# Minibinder design against a Penicillium GXWXG domain-containing protein

The target was a GXWXG domain-containing protein from Penicillium, possibly a single domain of it.

Target sequence: MTAIDKFFEIANAKGRIDEAAVAEIYDQLDAIPSEGLVGSWKGTSLDTGHPAHERLLEVSWAGKDFHSIDDVDPVIIYDDSGKRVVSEEFGKARIRQVIFRDVATASMVYDKLAIIDSFRRVTDDIVLGAMDSRDLNVHGTYYFYLTRNRD

Starting binder, 88 residues: MEEIDTGDPNVKIEVEKSKDGKYASLYLSDKVLGENVLIVAHPEYGILDPKEKASKENKERLIEALKKVFPDVDPEVIKAWIDKVKSV

Modelled complex:
């Protein structure tokens, strides 16, 4: 059973997901070159009990838009009509190669928050993100995945 | 990328299979209703959480397309996958 197969199983699991199981999958997935994140993405939060999960549901998180290496809208939300809009609350971000869990990979570095999201490749259209947060790591690592928008 | 004939010139379904052939992405666009739906499906584990809403007609089109992409999957399982897509 490949790491990709395990990802599909975990992503469709009923109930709360074991963070350690997600970390095991994450560690087996390949690194991503920085240009691999460029594009527009739908976001799905994985519920491992981390408080970021509820926070993203509260803001109606839609995804992330990586316009270029230096121009990222890290939090896109749905407005009342269901339209994707930039959340001004979270500011902007940039893409850098960052070592996380011993592997250098494409990562999103927030301009205003002490947060780095480091991504591994599930497929060309799906990436698994891990949040490294100075303030929230006491709760473990928050995981989520992005699915590429094809417009 | 492969296109599946929906029988309606205003509704297009494009399919991209993974390199190993195990899972597939289906992209439905409906010019009249303004619907755009992405389905990422694994035959054993189902679809990833769909974000878009779809009409009943386009949900039926997605079911028929998935039957063609995964001929070995029970059609009732495929229907259950598409029941996860929120209705317009």
């Amino acid at each position: 059973m490949t790491a990709i197969d395990k990802f599909f199983e975990i992503a469709n699991a009923k109930g709360r997901i074991d963070e350690a199981a997600v970390a095991e999958i994450y560690d087996q997935l390949d690194a991503i070159p920085s240009e691999g994140l460029v594009g527009s993405w739908k976001g799905t939060s994985l519920d491992t009990g981390h408080p970021a999960h509820e926070r993203l549901l509260e803001v109606s998180w839609a995804g992330k838009d990586f316009h270029s290496i230096d121009d990222v809208d890290p939090v896109i939300i749905y407005d009342d009509s269901g339209k994707r809009v930039v959340s001004e609350e979270f500011g902007k971000a940039r893409i850098r190669q960052v070592i996380f869990r011993d592997v250098a990979t494409a990562s999103m570095v927030y301009d205003k928050l002490a947060i780095i999201d480091s991504f591994r490749r599930v497929t060309d259209d799906i990436v698994l993100g891990a949040m490294d947060s100075r303030d929230l790591n006491v709760h473990g690592t928050y995981y989520f995945y992005l699915t590429r928008n094809r417009d | 990328m492969e296109e599946i004939d929906t029988g309606d010139p205003n509704v297009k379904i494009e399919v991209e299979k993974s390199k190993d052939g195990k899972y597939a992405s289906l992209y439905l666009s409906d010019k009249v209703l303004g619907e755009n739906v992405l389905i990422v499906a694994h035959p054993e584990y189902g679809i990833l959480d769909p974000k878009e809403k779809a009409s009943k007609e386009n949900k039926e089109r997605l079911i028929e397309a998935l039957k063609k992409v995964f001929p070995d999957v029970d059609p009732e399982v495929i229907k259950a996958w598409i029941d996860k897509v929120k209705s317009v």

The site combined the target's N-terminal helix (I4, D5, F7, F8, E9, N12) with nearby strands (K42 to T44, T123, I126, Y145) and loop residues such as D125 and R150. All structures here were computed, so every effect on binding is a prediction and none was measured. Each trial made replacements in the template, the best binder up to that point.

Trial 1. G46Q was predicted to bind worse and was dropped. Binder G46, on strand 5, had only grazed target N12, and the variant could not be placed reliably on the target. Glutamine may have lacked room there, or the backbone may have needed glycine's flexibility.

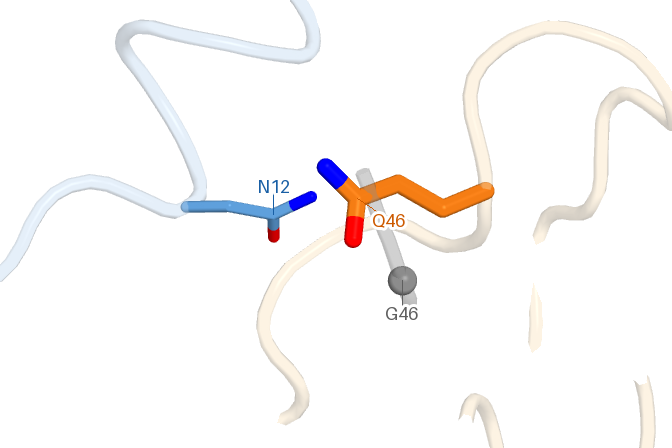
G46Q beside target N12, with the old side chain gray, the new one orange and target residues blue. The close-ups each come from a single predicted structure, whose polar contacts are dashed; only those that persist from model to model count as bonds in the text.

Trial 2. Y27Q left predicted affinity about level and was not kept. Both the ring and the amide lay against target R150 from strand 3, and binder S25 gained a hydrogen bond to target D125. This contact apparently did not require an aromatic residue.

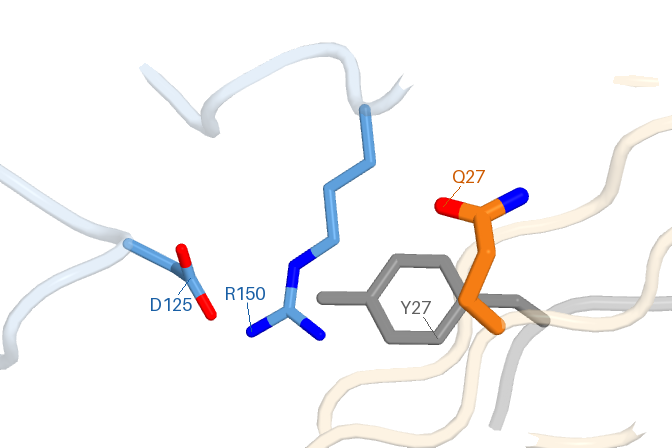
Y27Q with target D125 and R150.

Trial 3. Y23L+V40I+Y45D+K51F gave a predicted loss and was discarded. Binder Y23, V40 and Y45 had all rested on target F8, while K51 had hydrogen-bonded to target G43 and T44. The variant had no dependable bound model. Y45D was a plausible cause, since it put a negative charge where a ring had lain against target D5 and E9, but its effect was not isolated.

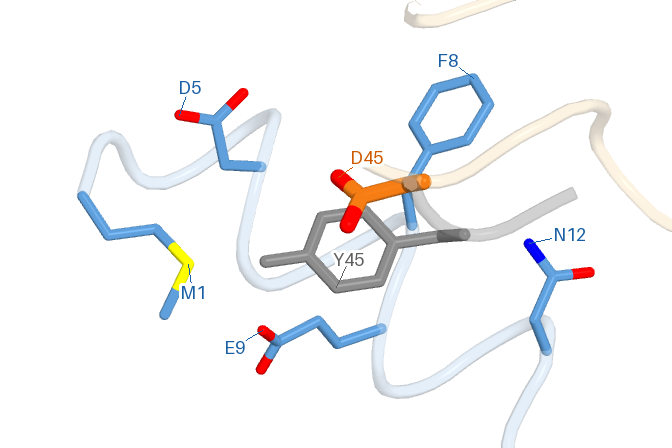
Y45D with target M1, D5, F8, E9 and N12.

Trial 4. E3I+L26V+V77M was predicted to bind better and became the template. These positions, on strand 1, strand 3 and helix 2, had no consistent target contact before or after, although binder L38 now lay against target D125. An indirect effect through the binder's fold was possible, but the contacts did not settle it.

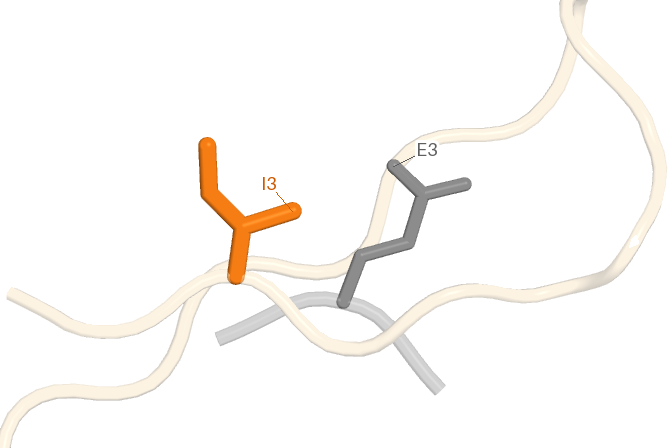
E3I, with no target residue near enough to draw.

Trial 5. V40I made no appreciable difference to predicted binding, and valine stayed. The larger side chain on strand 4 still met target F8 and I126 and also reached T147, while binder L38 lost touch with target D125. Either branched hydrophobic residue seemed to suit this nonpolar patch.

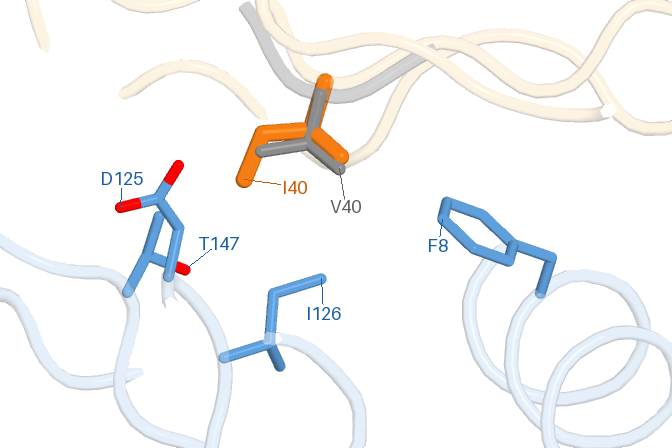
V40I with target F8, D125, I126 and T147.

Trial 6. With I47S, predicted affinity rose, and the serine was carried forward. The backbone hydrogen bond from this strand 5 position to target N12 faded to a marginal contact. Binder Y45 gained packing against target M1, and K51 lost its bond to the target G43 backbone. These mixed shifts did not readily explain the gain.

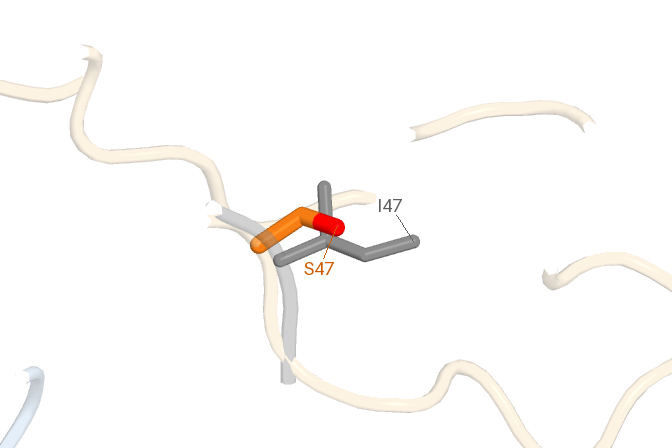
I47S, with no target residue within drawing range.

Trial 7. L48W produced a large predicted loss and was rejected. The leucine had reached from a binder loop into a hydrophobic cluster of target F7, F8, I126 and Y145. With tryptophan, no convincing complex emerged, suggesting a recess too tight for the larger ring system.

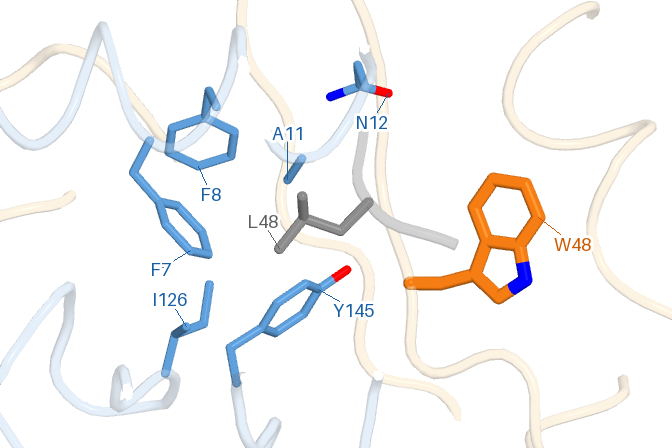
L48W laid onto the earlier design's pose, with target F7, F8, A11, N12, I126 and Y145.

Trial 8. N36Q+H42Y+P50L+E52Q lowered predicted affinity, so the template stood. Binder Y42 retained histidine's hydrogen bond to target D5, Q36 remained marginal, and L50 added packing on target K42 and T147. However, Q52 gave up the salt bridge to target K42, binder L48 slipped from target F7 and I126, and Y45 left target M1. The loosened hydrophobic packing may have outweighed the additions, though no single replacement could be blamed.

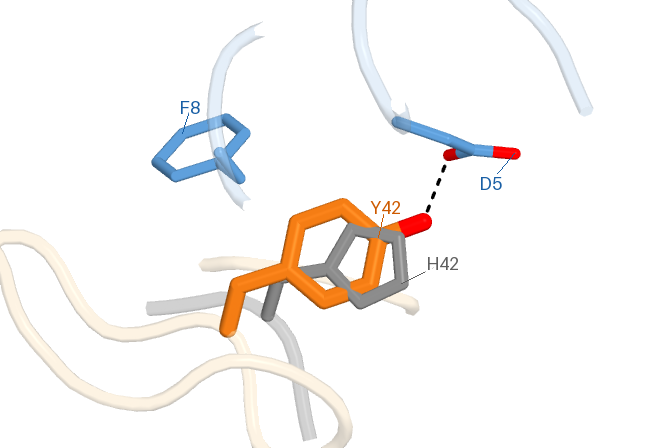
H42Y with target D5 and F8.

Trial 9. H42F was predicted to bind far worse and was set aside. On strand 4, the histidine had hydrogen-bonded to target D5 and leaned on F8, and without it the binder's placement became uncertain. Phenylalanine offers a ring but no side-chain hydrogen bond, so it probably left the carboxylate without a partner, unlike tyrosine in trial 8.

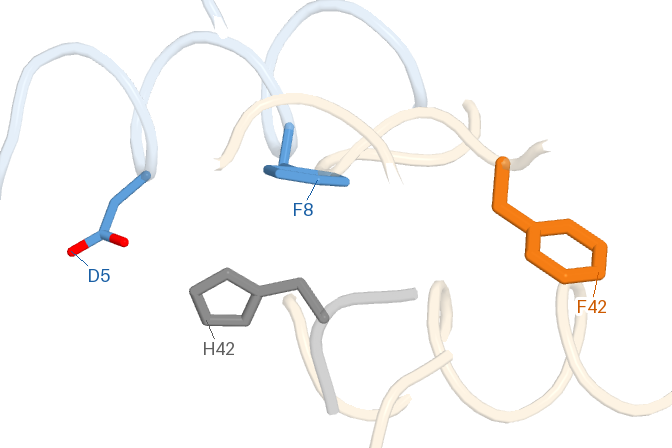
H42F laid onto the earlier design's pose, with target D5 and F8.

Trial 10. For K51E the prediction was a loss, and lysine remained. This loop residue had lain against target K42, whereas glutamate hydrogen-bonded to target Y78 instead. The new bond may have been poor compensation for the packing of lysine's long chain along the strand.

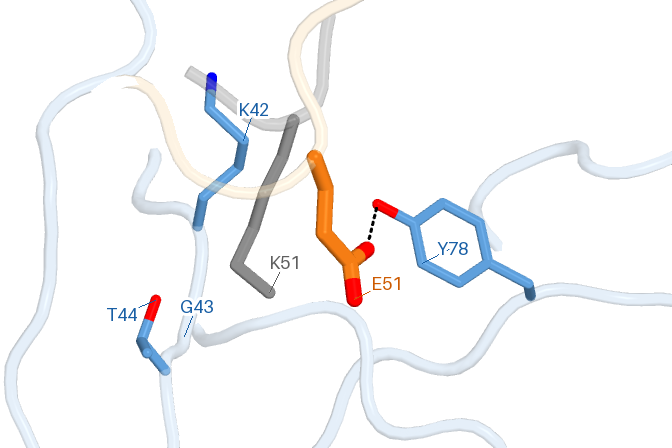
K51E with target K42, G43, T44 and Y78.

Trial 11. K19E brought a predicted gain and entered the template. Neither residue at this loop position held a contact with the target, so the interface offered no direct explanation.

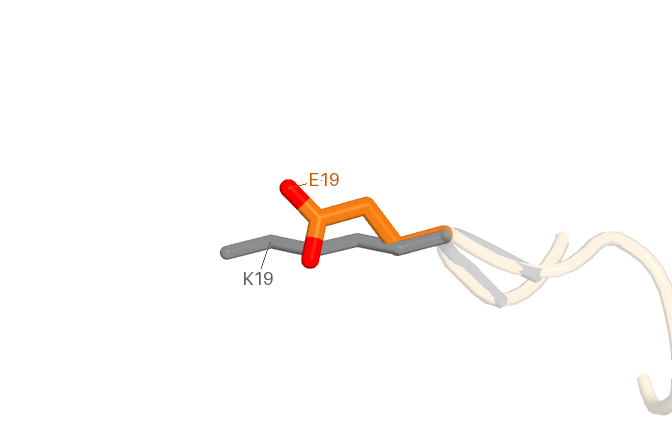
K19E, with no target residue close enough to show.

Trial 12. Predicted affinity rose with S29K+E44K+E52S+K56E, and all four were kept. Binder K29, on strand 3, formed a new salt bridge to target D151. Binder S52 hydrogen-bonded to target K42 in place of glutamate's salt bridge, and the backbones of P50 and K51 also bonded to that lysine, replacing K51's packing on it. Binder K44 and E56 made no lasting contact. The charge pair and the loop's hydrogen bonds could both have helped, but were not tested apart.

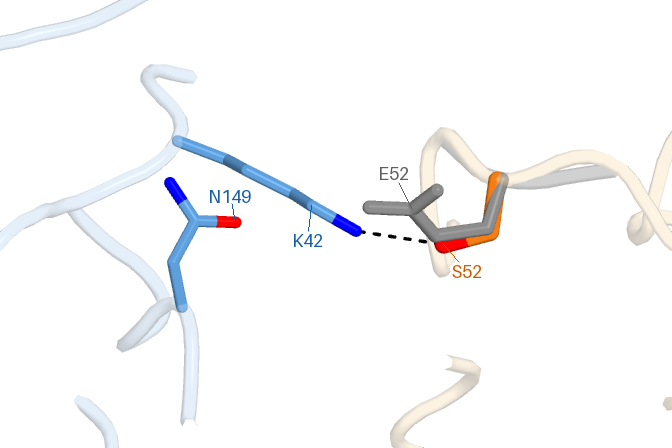
E52S with target K42 and N149.

Trial 13. L38R+Y45W+S47L+L48M was predicted to bind much worse and went no further. In the template, binder L38 lay on target D125, Y45 covered the target helix, S47 had a backbone bond to target N12, and L48 occupied the hydrophobic cluster. The variant yielded no trustworthy binding arrangement. Reshaping Y45 and L48 together may have spoiled the fit around target F8, although the other replacements could have contributed.

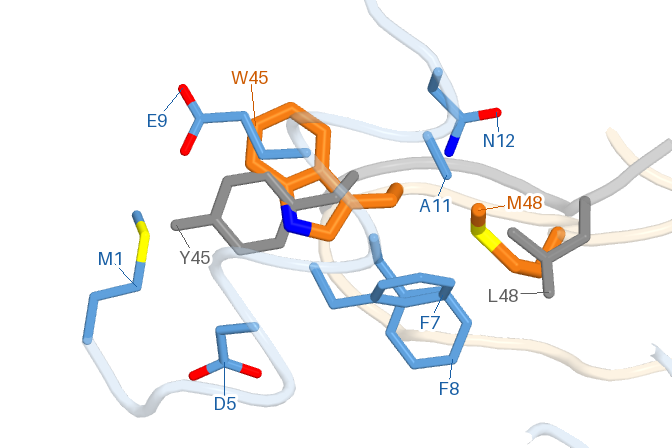
Y45W and L48M with target M1, D5, F7, F8, E9, A11 and N12.

Trial 14. Predicted affinity fell sharply with E57K+K68S+D83E, which was not adopted. All three positions lay in the binder's helices without steady target contacts, yet the variant could not be positioned with confidence. No direct contact accounted for this.

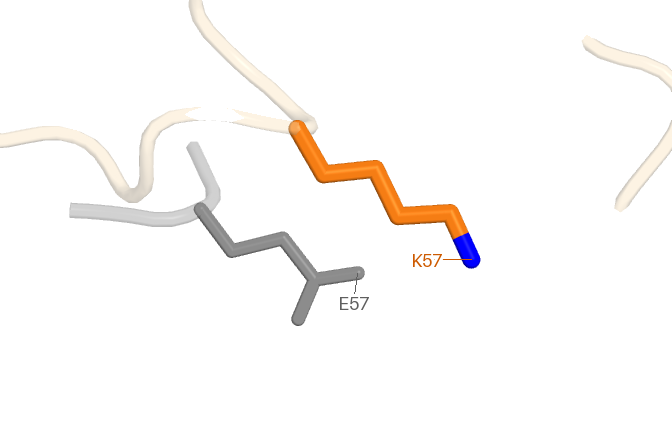
E57K, with no target residue near enough to draw.

Trial 15. V15I+V32K+D49H led to a large predicted loss and was dropped. Binder D49 had just brushed target Y145, and none of the new residues held a contact. Binder L48 lost target I126 and picked up A11, while K51 bonded to the target W61 backbone. The backbone bonds from binder S47 to target N12 and from P50 to target K42 disappeared. This suggested a displaced loop, though the responsible replacement was unclear.

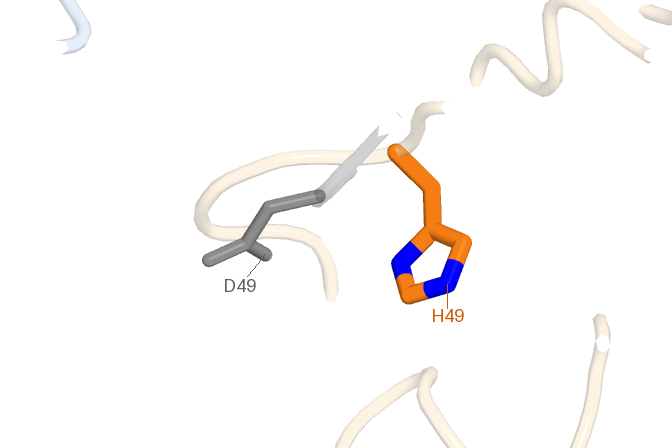
D49H, with no target residue within drawing range.

Trial 16. V26L+L48K+K51A+L66I was predicted to bind far worse, leaving the template unchanged. Binder positions 26 and 66 had been clear of the target, and no reliable complex was obtained. L48K would have put a charge into the hydrophobic cluster, and K51A shortened a residue that had lain on target T44. Either could have been costly.

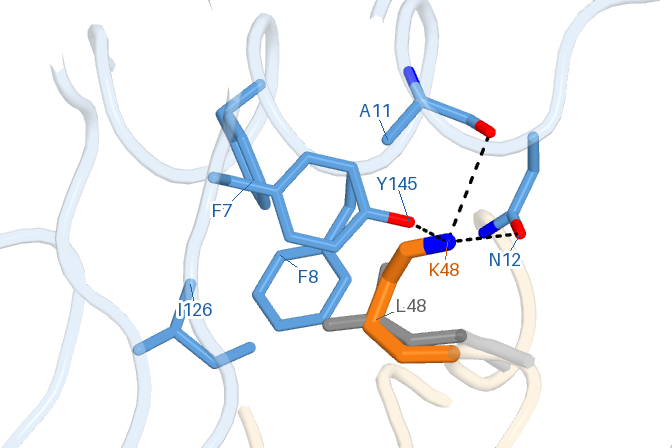
L48K with target F7, F8, A11, N12, I126 and Y145.

Trial 17. E57K alone caused a steep fall in predicted affinity and was rejected. This helix 1 position stayed clear of the target, but binder E14 lost its salt bridge to target R150, and P50 and K51 lost their backbone bonds to target K42. The charge reversal may have disturbed the nearby loop indirectly, and could have sufficed for the loss in trial 14.

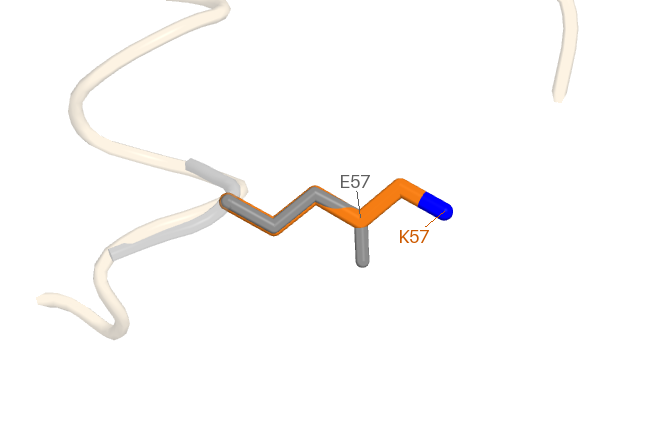
E57K, with no target residue close enough to show.

The best design came from trial 12 and carried E3I+K19E+L26V+S29K+E44K+I47S+E52S+K56E+V77M. It was predicted to bind far better than the starting binder, with a confidently modelled interface.

Final sequence: MEIIDTGDPNVKIEVEKSEDGKYASVYLKDKVLGENVLIVAHPKYGSLDPKSKASEENKERLIEALKKVFPDVDPEMIKAWIDKVKSV

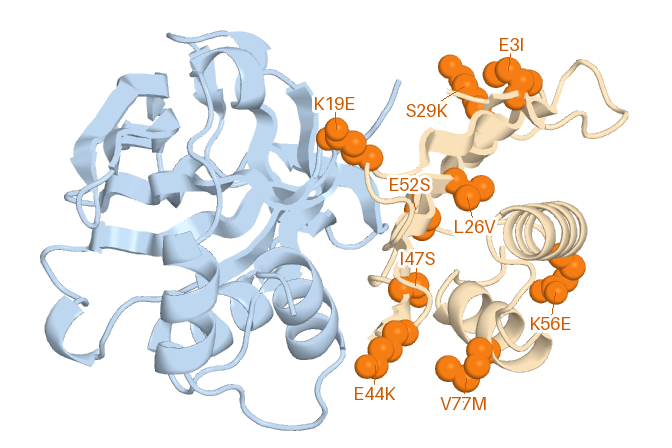
The final complex, with the target pale blue, the binder pale orange and side chains that differ from the start as orange spheres.

The predictions favored a hydrophobic center around target F8, with leucine at binder position 48, valine or isoleucine at 40, and the tyrosines at 23 and 45 retained. Binder position 42 appeared to need a ring able to hydrogen-bond to target D5, as histidine did. Around this center, the favored design paired binder K22 with target D5, E14 and E16 with target R150, and K29 with target D151. Its loop at P50, K51 and S52 hydrogen-bonded to target K42, and a small serine was preferred to isoleucine at 47. The predictions argued against tryptophan, and probably charge, at binder position 48, as well as phenylalanine at 42, glutamine in place of G46, and charge reversal at K51 or E57, even though E57 lay outside the interface.